# Side-chain swaps in a minibinder against a Limimaricola polyketide cyclase

The target was a Limimaricola protein annotated as polyketide cyclase / dehydrase and lipid transport, possibly a single domain of it.

Target sequence: MELTTRQPVAAPRDFVFAQASDFDAFERLALRRGIAVDTRGAGTARGWGAEVPIMGRTRRIEADLQRYDAPEGYEVLGRVSGVEVLVRVEVSAAAEGAALGLSVRLGAQGMTGKMALQPLALMRGSLESRMAAKLEGYAREIEARWARSRATA

Starting binder: KLIFELTEEELERFFDLLEKAERLDDEADFNNNPMFIFLSVFKFIAAVDQFVEEVKRERAERADDE

The two are predicted to dock like this:
């Protein structure tokens, strides 16, 4: 099962990639918001673990940076129980700036993962719509950051 | 072929889970970094996994009672 979404961004490719790949900012913001994220490694050999409350239980999420190709994109491989999740961020040049793409590929790890993927497949359209809305909001935020950086340069 | 079939009641519970998860996401600010979008997807997957585990447990309990 694969979900994909894409947004134009009125900002240079290098700027968009720098924003989208700022893992240090992600880690700082998570800490400030009280999200229990621990980190492993450094630079482009990074991994994360997160403990998140889900309906009265604490669940563990693991993720590792697998590919990092500045300024083109990166991949993160996540694991949630029996579900393996490959997230790809892609940044391409476009006539009016850049295009920012996000894709999520879900794979099963044994029978436990296969059982979880069935109800997830029922929600594919909803999940993709939610991702698209969030990426659109982020794309507008990048554009605002770019405009502010020009005004203060 | 479906591996895990939901009853009508279980399917209704699943859609209720989705609605609650969507409300929680709407209360969070994810506009700062795509890694937060990623975290949101992982949280939803974890919620679905927990729902599946609950259904499995309930079905096992009914089988033992028979």
């Amino acid at each position: 099962m694969e979900l994909t979404t894409r947004q134009p961004v009125a900002a240079p490719r290098d700027f968009v990639f720098a924003q989208a790949s700022d893992f240090d900012a992600f880690e700082r913001l998570a800490l400030r918001r009280g999200i229990a994220v621990d980190t492993r490694g450094a630079g482009t050999a990074r991994g994360w673990g997160a403990e998140v409350p889900i309906m009265g239980r604490t669940r563990r999420i693991e993720a590792d940076l697998q590919r990092y190709d500045a300024p083109e994109g990166y991949e993160v491989l996540g694991r949630v129980s029996g579900v393996e999740v490959l997230v790809r961020v892609e940044v391409s040049a476009a006539a009016e700036g850049a295009a920012l793409g996000l894709s999520v590929r879900l794979g099963a790890q044994g029978m436990t993962g296969k059982m979880a993927l069935q109800p997830l497949a029922l929600m594919r359209g909803s999940l993709e719509s939610r991702m698209a809305a969030k990426l659109e909001g982020y794309a507008r935020e990048i554009e605002a950051r770019w405009a502010r950086s020009r005004a203060t340069a | 072929k479906l591996i895990f079939e939901l009853t009508e009641e279980e399917l209704e519970r699943f859609f209720d889970l989705l609605e609650k998860a969507e409300r929680l996401d709407d209360e969070a600010d994810f506009n700062n970094n795509p890694m937060f979008i990623f975290l949101s997807v992982f949280k939803f997957i974890a919620a679905v996994d927990q729902f599946v585990e609950e259904v499995k447990r309930e079905r096992a309990e009914r089988a033992d009672d028979e």

All structures and binding outcomes described here came from a prediction model, not from experiments.

(1) The first design applied L6->V, I37->L, I45->N and R57->W to the starting binder, the initial reference. L6 had grazed target P119, and in the second helix I37 had packed on target L102, K134 and L135, I45 on V80 and V83, and binder R57 had faced the target's own R57. The design was predicted to bind worse. L37 shifted to target V87 and L102, N45 traded V80 for M111, and W57 found no steady partner. A polar amide among valines may have outweighed relief of the charge repulsion.

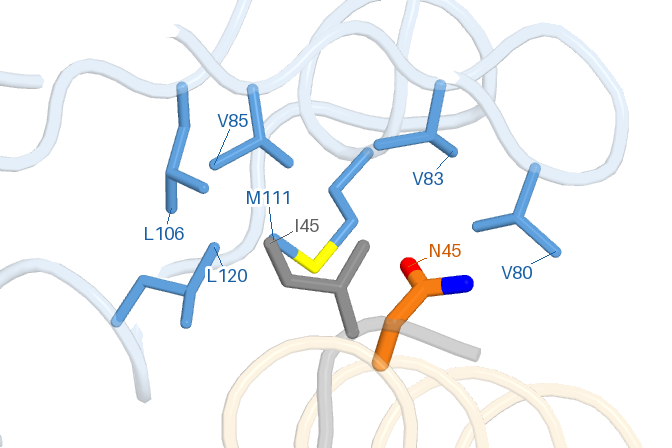
I45->N near target V80, V83 and M111, with the old side chain gray, the new one orange and target residues blue. Dashes in these pictures mark polar contacts in a single prediction; the description keeps to bonds found in a majority of the models.

(2) V48->P replaced a second-helix valine that lay against target P119 and L120. This swap was predicted to destabilize the complex greatly, and the binder could not be placed reliably. Proline lacks the backbone NH that a helix needs, so it probably distorted this binding element.

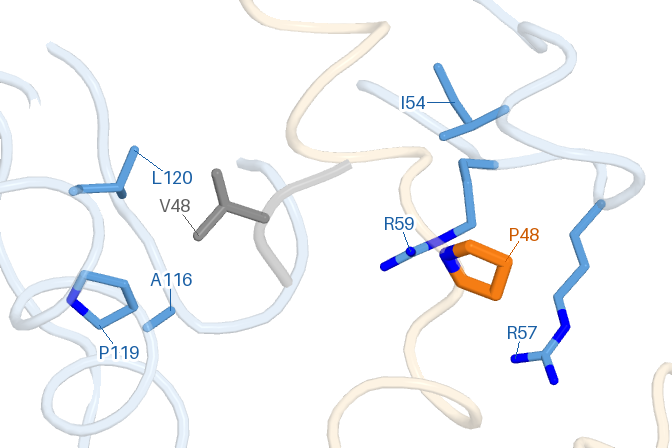
V48->P laid onto the reference pose, near target A116, P119 and L120.

(3) N33->F altered the loop just before the second helix, where N33 had hydrogen-bonded to the backbone of target D22 and touched F26. Predicted binding was far worse, with no dependable pose. A large ring may not fit this turn, and it cannot supply the hydrogen bond.

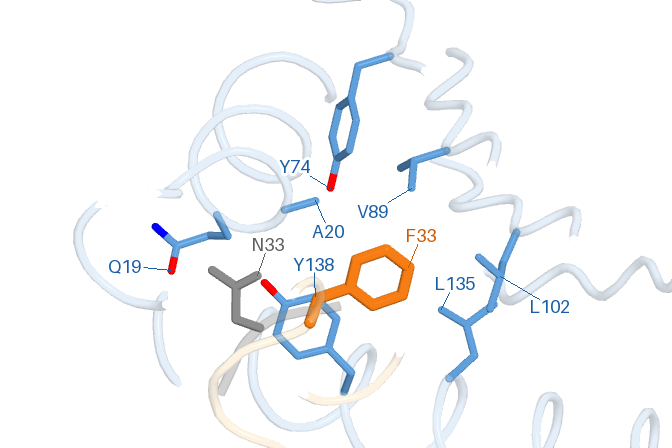
N33->F near target A20, L135 and Y138.

(4) This design combined F14->H, F15->Y, L18->H and Q50->D. The three first-helix residues had all touched target M123, F14 also reaching P119, while Q50 had rested on target R57. Predicted binding was essentially unchanged, and the reference stayed. The new rings kept those contacts, H18 added target R130, and D50 formed salt bridges with target R57 and R59. Favorable charge pairing may have offset a more polar first helix.

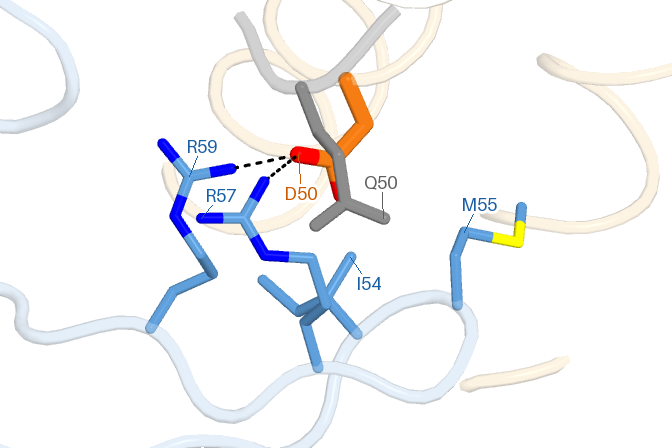
Q50->D beside target R57 and R59.

(5) L18->M, N33->K, F42->Y and V48->L were made together. L18 had contacted target M123, N33 had met D22 and F26, F42 had sat among I61, G78, V80 and V85, and V48 had touched P119 and L120. The set was predicted to destabilize the complex. No trustworthy pose emerged, leaving the cause open, although a long lysine in the turn or a hydroxyl in the nonpolar site at 42 could be unfavorable.

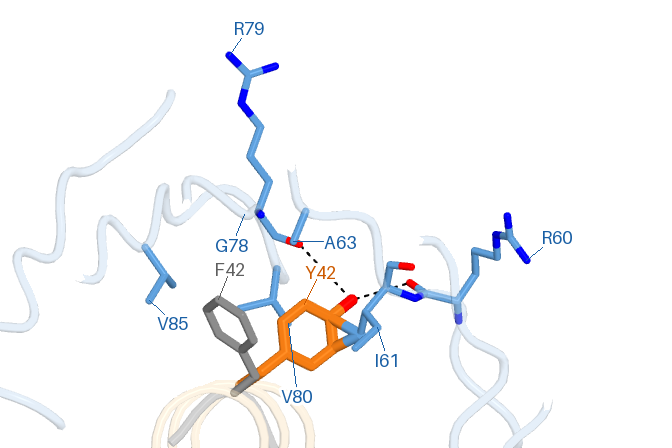
F42->Y near target I61, G78, V80 and V85.

(6) N33->S and F38->L shrank the turn residue beside target D22 and F26 and the helical residue on target V76, V85 and V87. The design was predicted to bind far better and became the reference. S33 lay against target Y138, and L38 retained V87. Binder P34 gained target V89, and binder D26 formed a salt bridge with R130. Smaller side chains may have let the start of the helix seat better, but neither swap was tested alone.

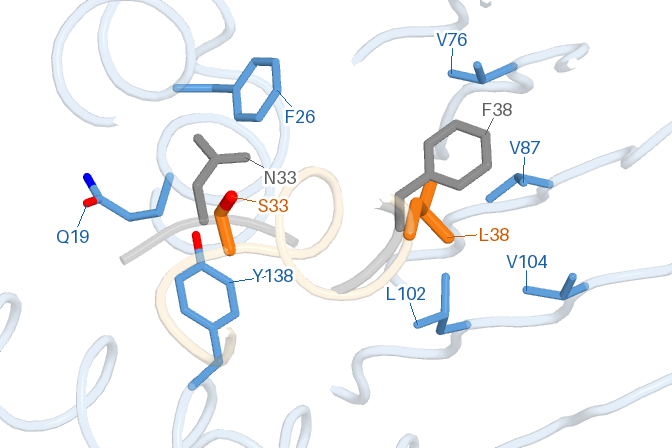
F38->L and N33->S near target F26, V76, V87 and Y138.

(7) The next swaps were I3->H, K43->I, F44->H and E66->Q. I3 had packed on target K114 and made a backbone hydrogen bond to Q118, K43 had lain on V52 and I54, and F44 on M123, L127 and R130; E66 had no stable contact. The complex was predicted to be destabilized. H3 only brushed target Q118, I43 hardly reached its partners, and H44 lost R130. Looser packing at several sites was the likely cost.

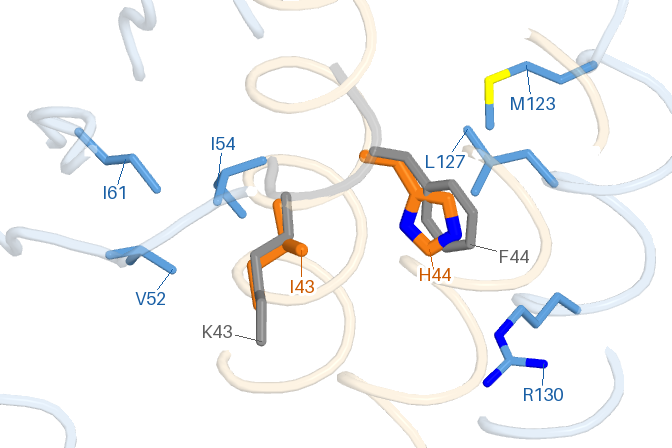
F44->H and K43->I near target V52, I54, M123, L127 and R130.

(8) F14->A and S40->L changed a ring resting on target P119 and L122 and a serine that skimmed K134. The pair was predicted to bind much worse. A14 touched only target M123, L40 made no lasting contact, and binder D25 lost its salt bridges to R130 and K134. Removing the ring plausibly left the first helix less well anchored, though L40 may have contributed.

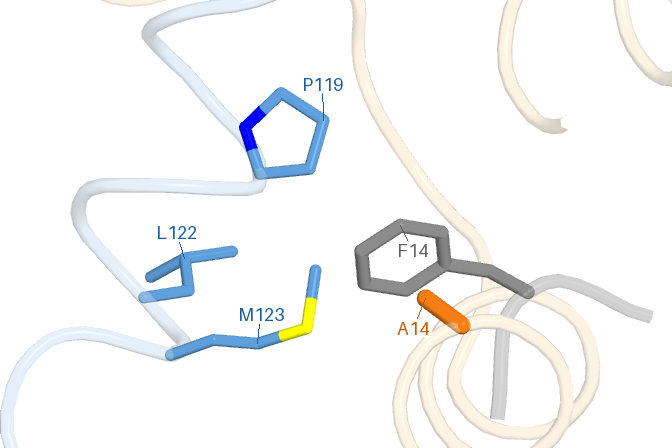
F14->A near target P119, L122 and M123.

(9) This design carried L18->D, E22->D, S33->V and K43->E. L18 had touched target M123, E22 had engaged S126 and R130, S33 had met Y138, and K43 had covered V52 and I54. The swaps were predicted to destabilize the complex severely, and the binder's position became uncertain. Carboxylates at 18 and 43 would face nonpolar surface, where shedding their water is costly, and a branched valine might crowd the turn.

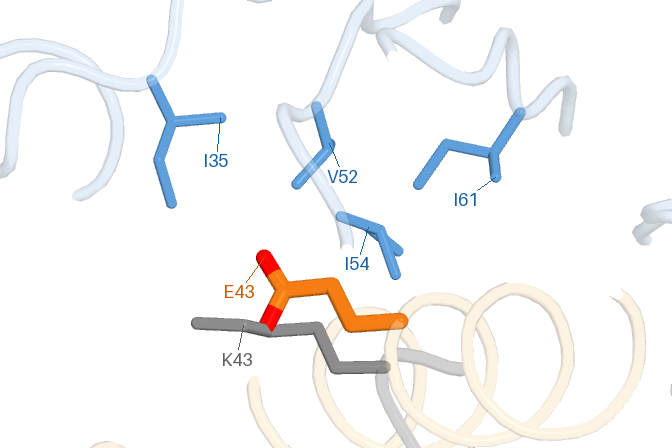
K43->E near target V52, I54 and I61.

(10) E5->K, N32->S, P34->R and K56->Q were combined. E5 and N32 had lightly touched target Q118 and Y138, respectively, P34 had nestled against A20, V89 and Y138, and K56 had lain on M115. Much worse binding was predicted. Q56 kept its contact, but R34 retained only target Y138, which binder S33 lost. Proline suits the start of a helix, and a long, charged arginine probably fitted its nonpolar site poorly.

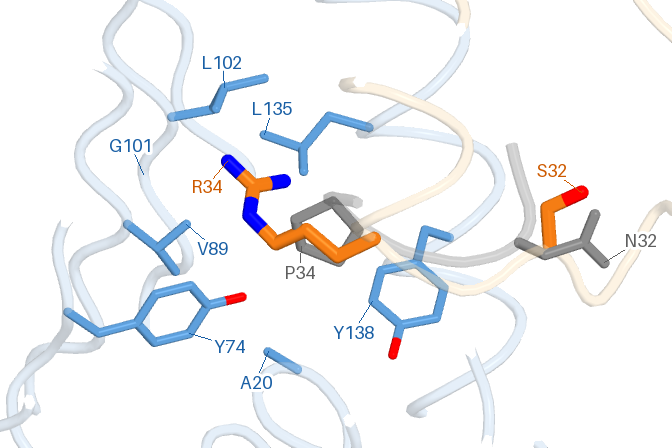
P34->R and N32->S near target A20, V89 and Y138.

(11) L18->F enlarged a first-helix residue that had packed on target M123. This single swap was predicted to stabilize the complex, and the design became the reference. F18 kept target M123 and extended to L127, while binder L38 regained V85. The ring apparently covered more of the hydrophobic face of that target helix.

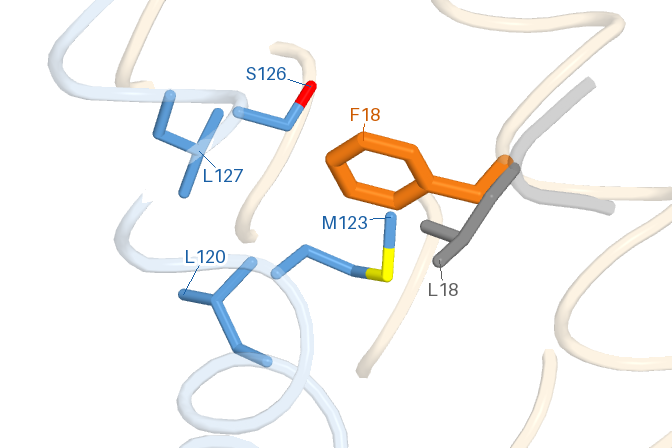
L18->F beside target L120, M123, S126 and L127.

(12) F44->H was paired with Q50->A. F44 had packed on target L127 and R130, and Q50 had touched target R57 and hydrogen-bonded to the backbone of I54 and M55. The design was predicted to bind worse. H44 kept only target L127, and A50 touched M55 without hydrogen bonding. Either the smaller, more polar ring or the missing amide could account for this.

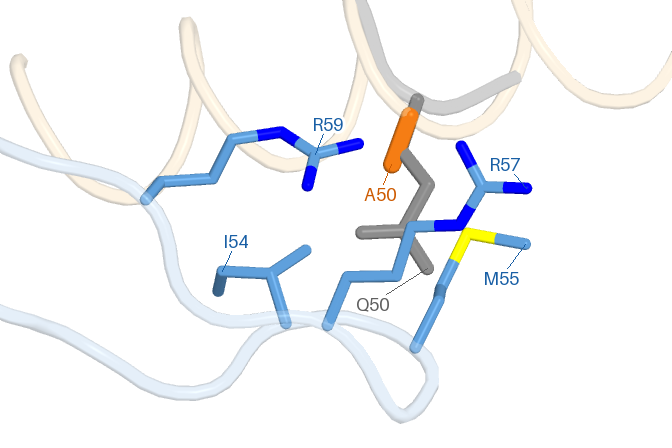
Q50->A near target I54, M55, R57 and R59.

(13) This design introduced E5->R, F42->L, I45->V and V48->T. E5 had brushed target Q118, F42 had occupied the site formed by I61, G78, R79, V80 and V85, I45 had touched V80, V83 and L106, and V48 had met A116, P119 and L120. Binding was predicted to be better, and all four swaps entered the reference. R5, L42 and T48 kept the same partners, while V45 exchanged target L106 for L120. Binder M35, V41 and D29 gained target V76, V85 and R33, respectively. A slimmer helix may have settled more closely, although no swap could be credited individually.

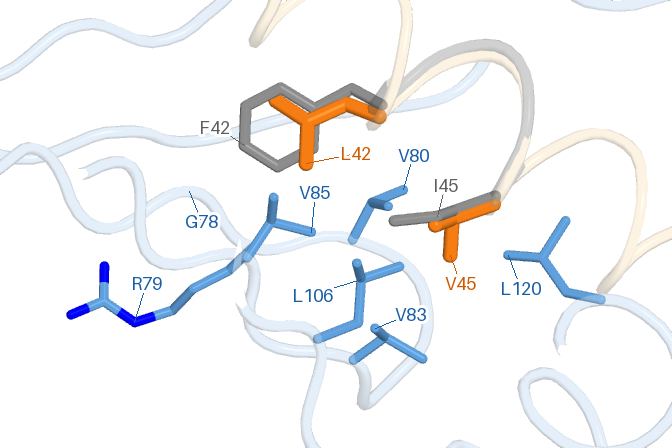
F42->L and I45->V near target V80, V83, V85, L106 and L120.

(14) F18->Y and A47->K modified the ring on target L120, M123, S126 and L127 and an alanine against M55. Together they were predicted to destabilize the complex. Y18 lost target L120, K47 moved to I54, and binder K20 left M55. The hydroxyl may have suited the nonpolar patch poorly, or the lysine may have crowded the target's M55 loop.

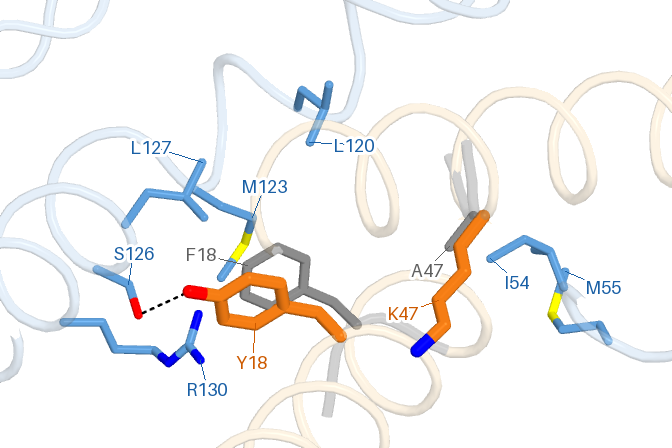
F18->Y and A47->K near target I54, M55, L120, M123 and L127.

(15) R5->E and L42->F restored two starting residues, alongside L17->A and D26->I. R5 had grazed target Q118, L42 had filled the site around I61 and V80, L17 had touched M55, and D26 had paired with R130. The design was predicted to bind far worse. E5 and F42 kept the same partners, but A17 lost contact, I26 merely packed on target R130, and binder D29 separated from R33. The missing salt bridges and M55 contact probably contributed.

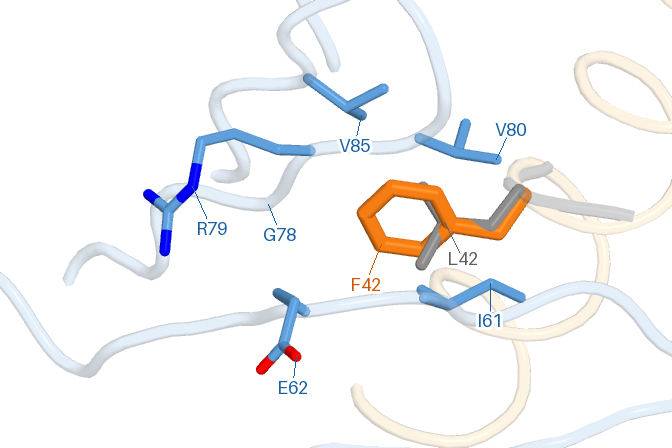
L42->F among target I61, G78, R79, V80 and V85.

(16) L6->Y, I37->A, L38->K and K43->Q came next. L6 had skimmed target P119, I37 had packed on L102, M131, K134 and L135, L38 on V76, V85 and V87, and K43 on I54. A large destabilization was predicted. Y6 gained a hydrogen bond to the backbone of target M115 and Q43 kept I54, but A37 scarcely reached L102 and K38 held only V87. A void beside a buried charge was the likely problem.

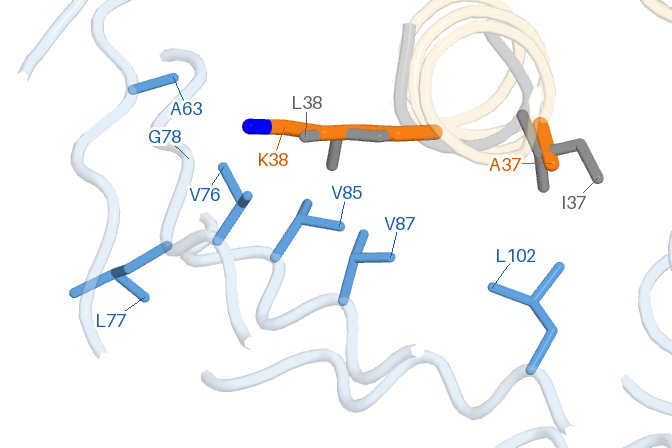
L38->K and I37->A near target V76, V85, V87 and L102.

(17) F14->Y and Q50->D changed the ring on target P119 and M123 and the glutamine hydrogen-bonded to R59 and the I54 backbone. Predicted stability stayed about the same, and the reference was kept. Y14 preserved the packing, while D50 formed salt bridges with target R57 and R59 but left I54. As in design 4, these charge pairs came with no net gain, possibly because they replaced comparably useful contacts.

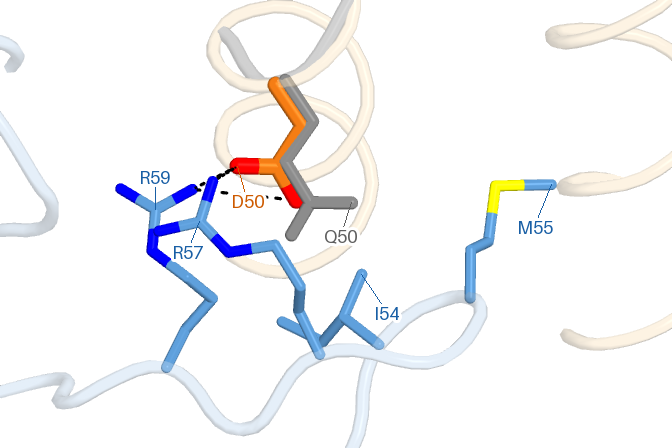
Q50->D near target I54, R57 and R59.

Design 13 was the best overall, with a confidently modelled interface and far better predicted binding than the start. It carried E5->R, L18->F, N33->S, F38->L, F42->L, I45->V and V48->T.

Final binder: KLIFRLTEEELERFFDLFEKAERLDDEADFNNSPMFILLSVLKFVAATDQFVEEVKRERAERADDE

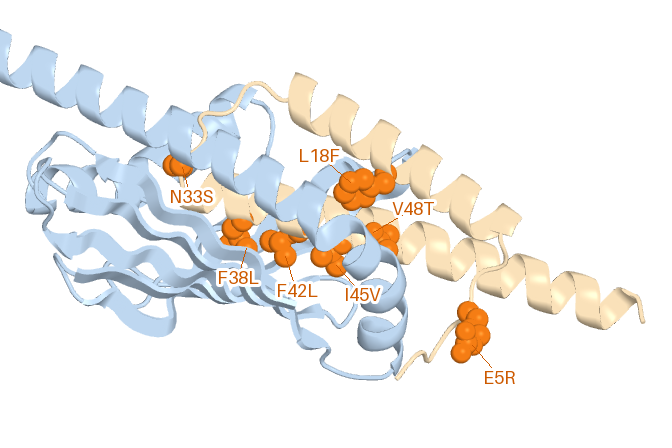
The final complex, with the target pale blue, the binder pale orange and side chains that differ from the start as orange spheres.

The predictions favored an unbroken, largely hydrophobic second helix as the core of the interface. P34, M35, F36, I37 and F44 were retained, with moderately sized L38, L42 and V45 against the target's valine-rich strands, T48 near its P119, and a small serine at 33 in the preceding turn. On the first helix, they favored a ring at 14 and phenylalanine at 18, covering target P119, M123 and L127. Around this core, acidic binder residues 22, 25, 26, 29 and 49 complemented target R130, K134, R33 and R59, while position 50 accepted glutamine or aspartate.

The predictions argued most directly against proline at 48 and phenylalanine at 33. Less certainly, because these swaps came in groups, they disfavored new charges at 18, 34 and 38, polar replacements at 44 and 45, and trimming 14, 17 or 37 to alanine.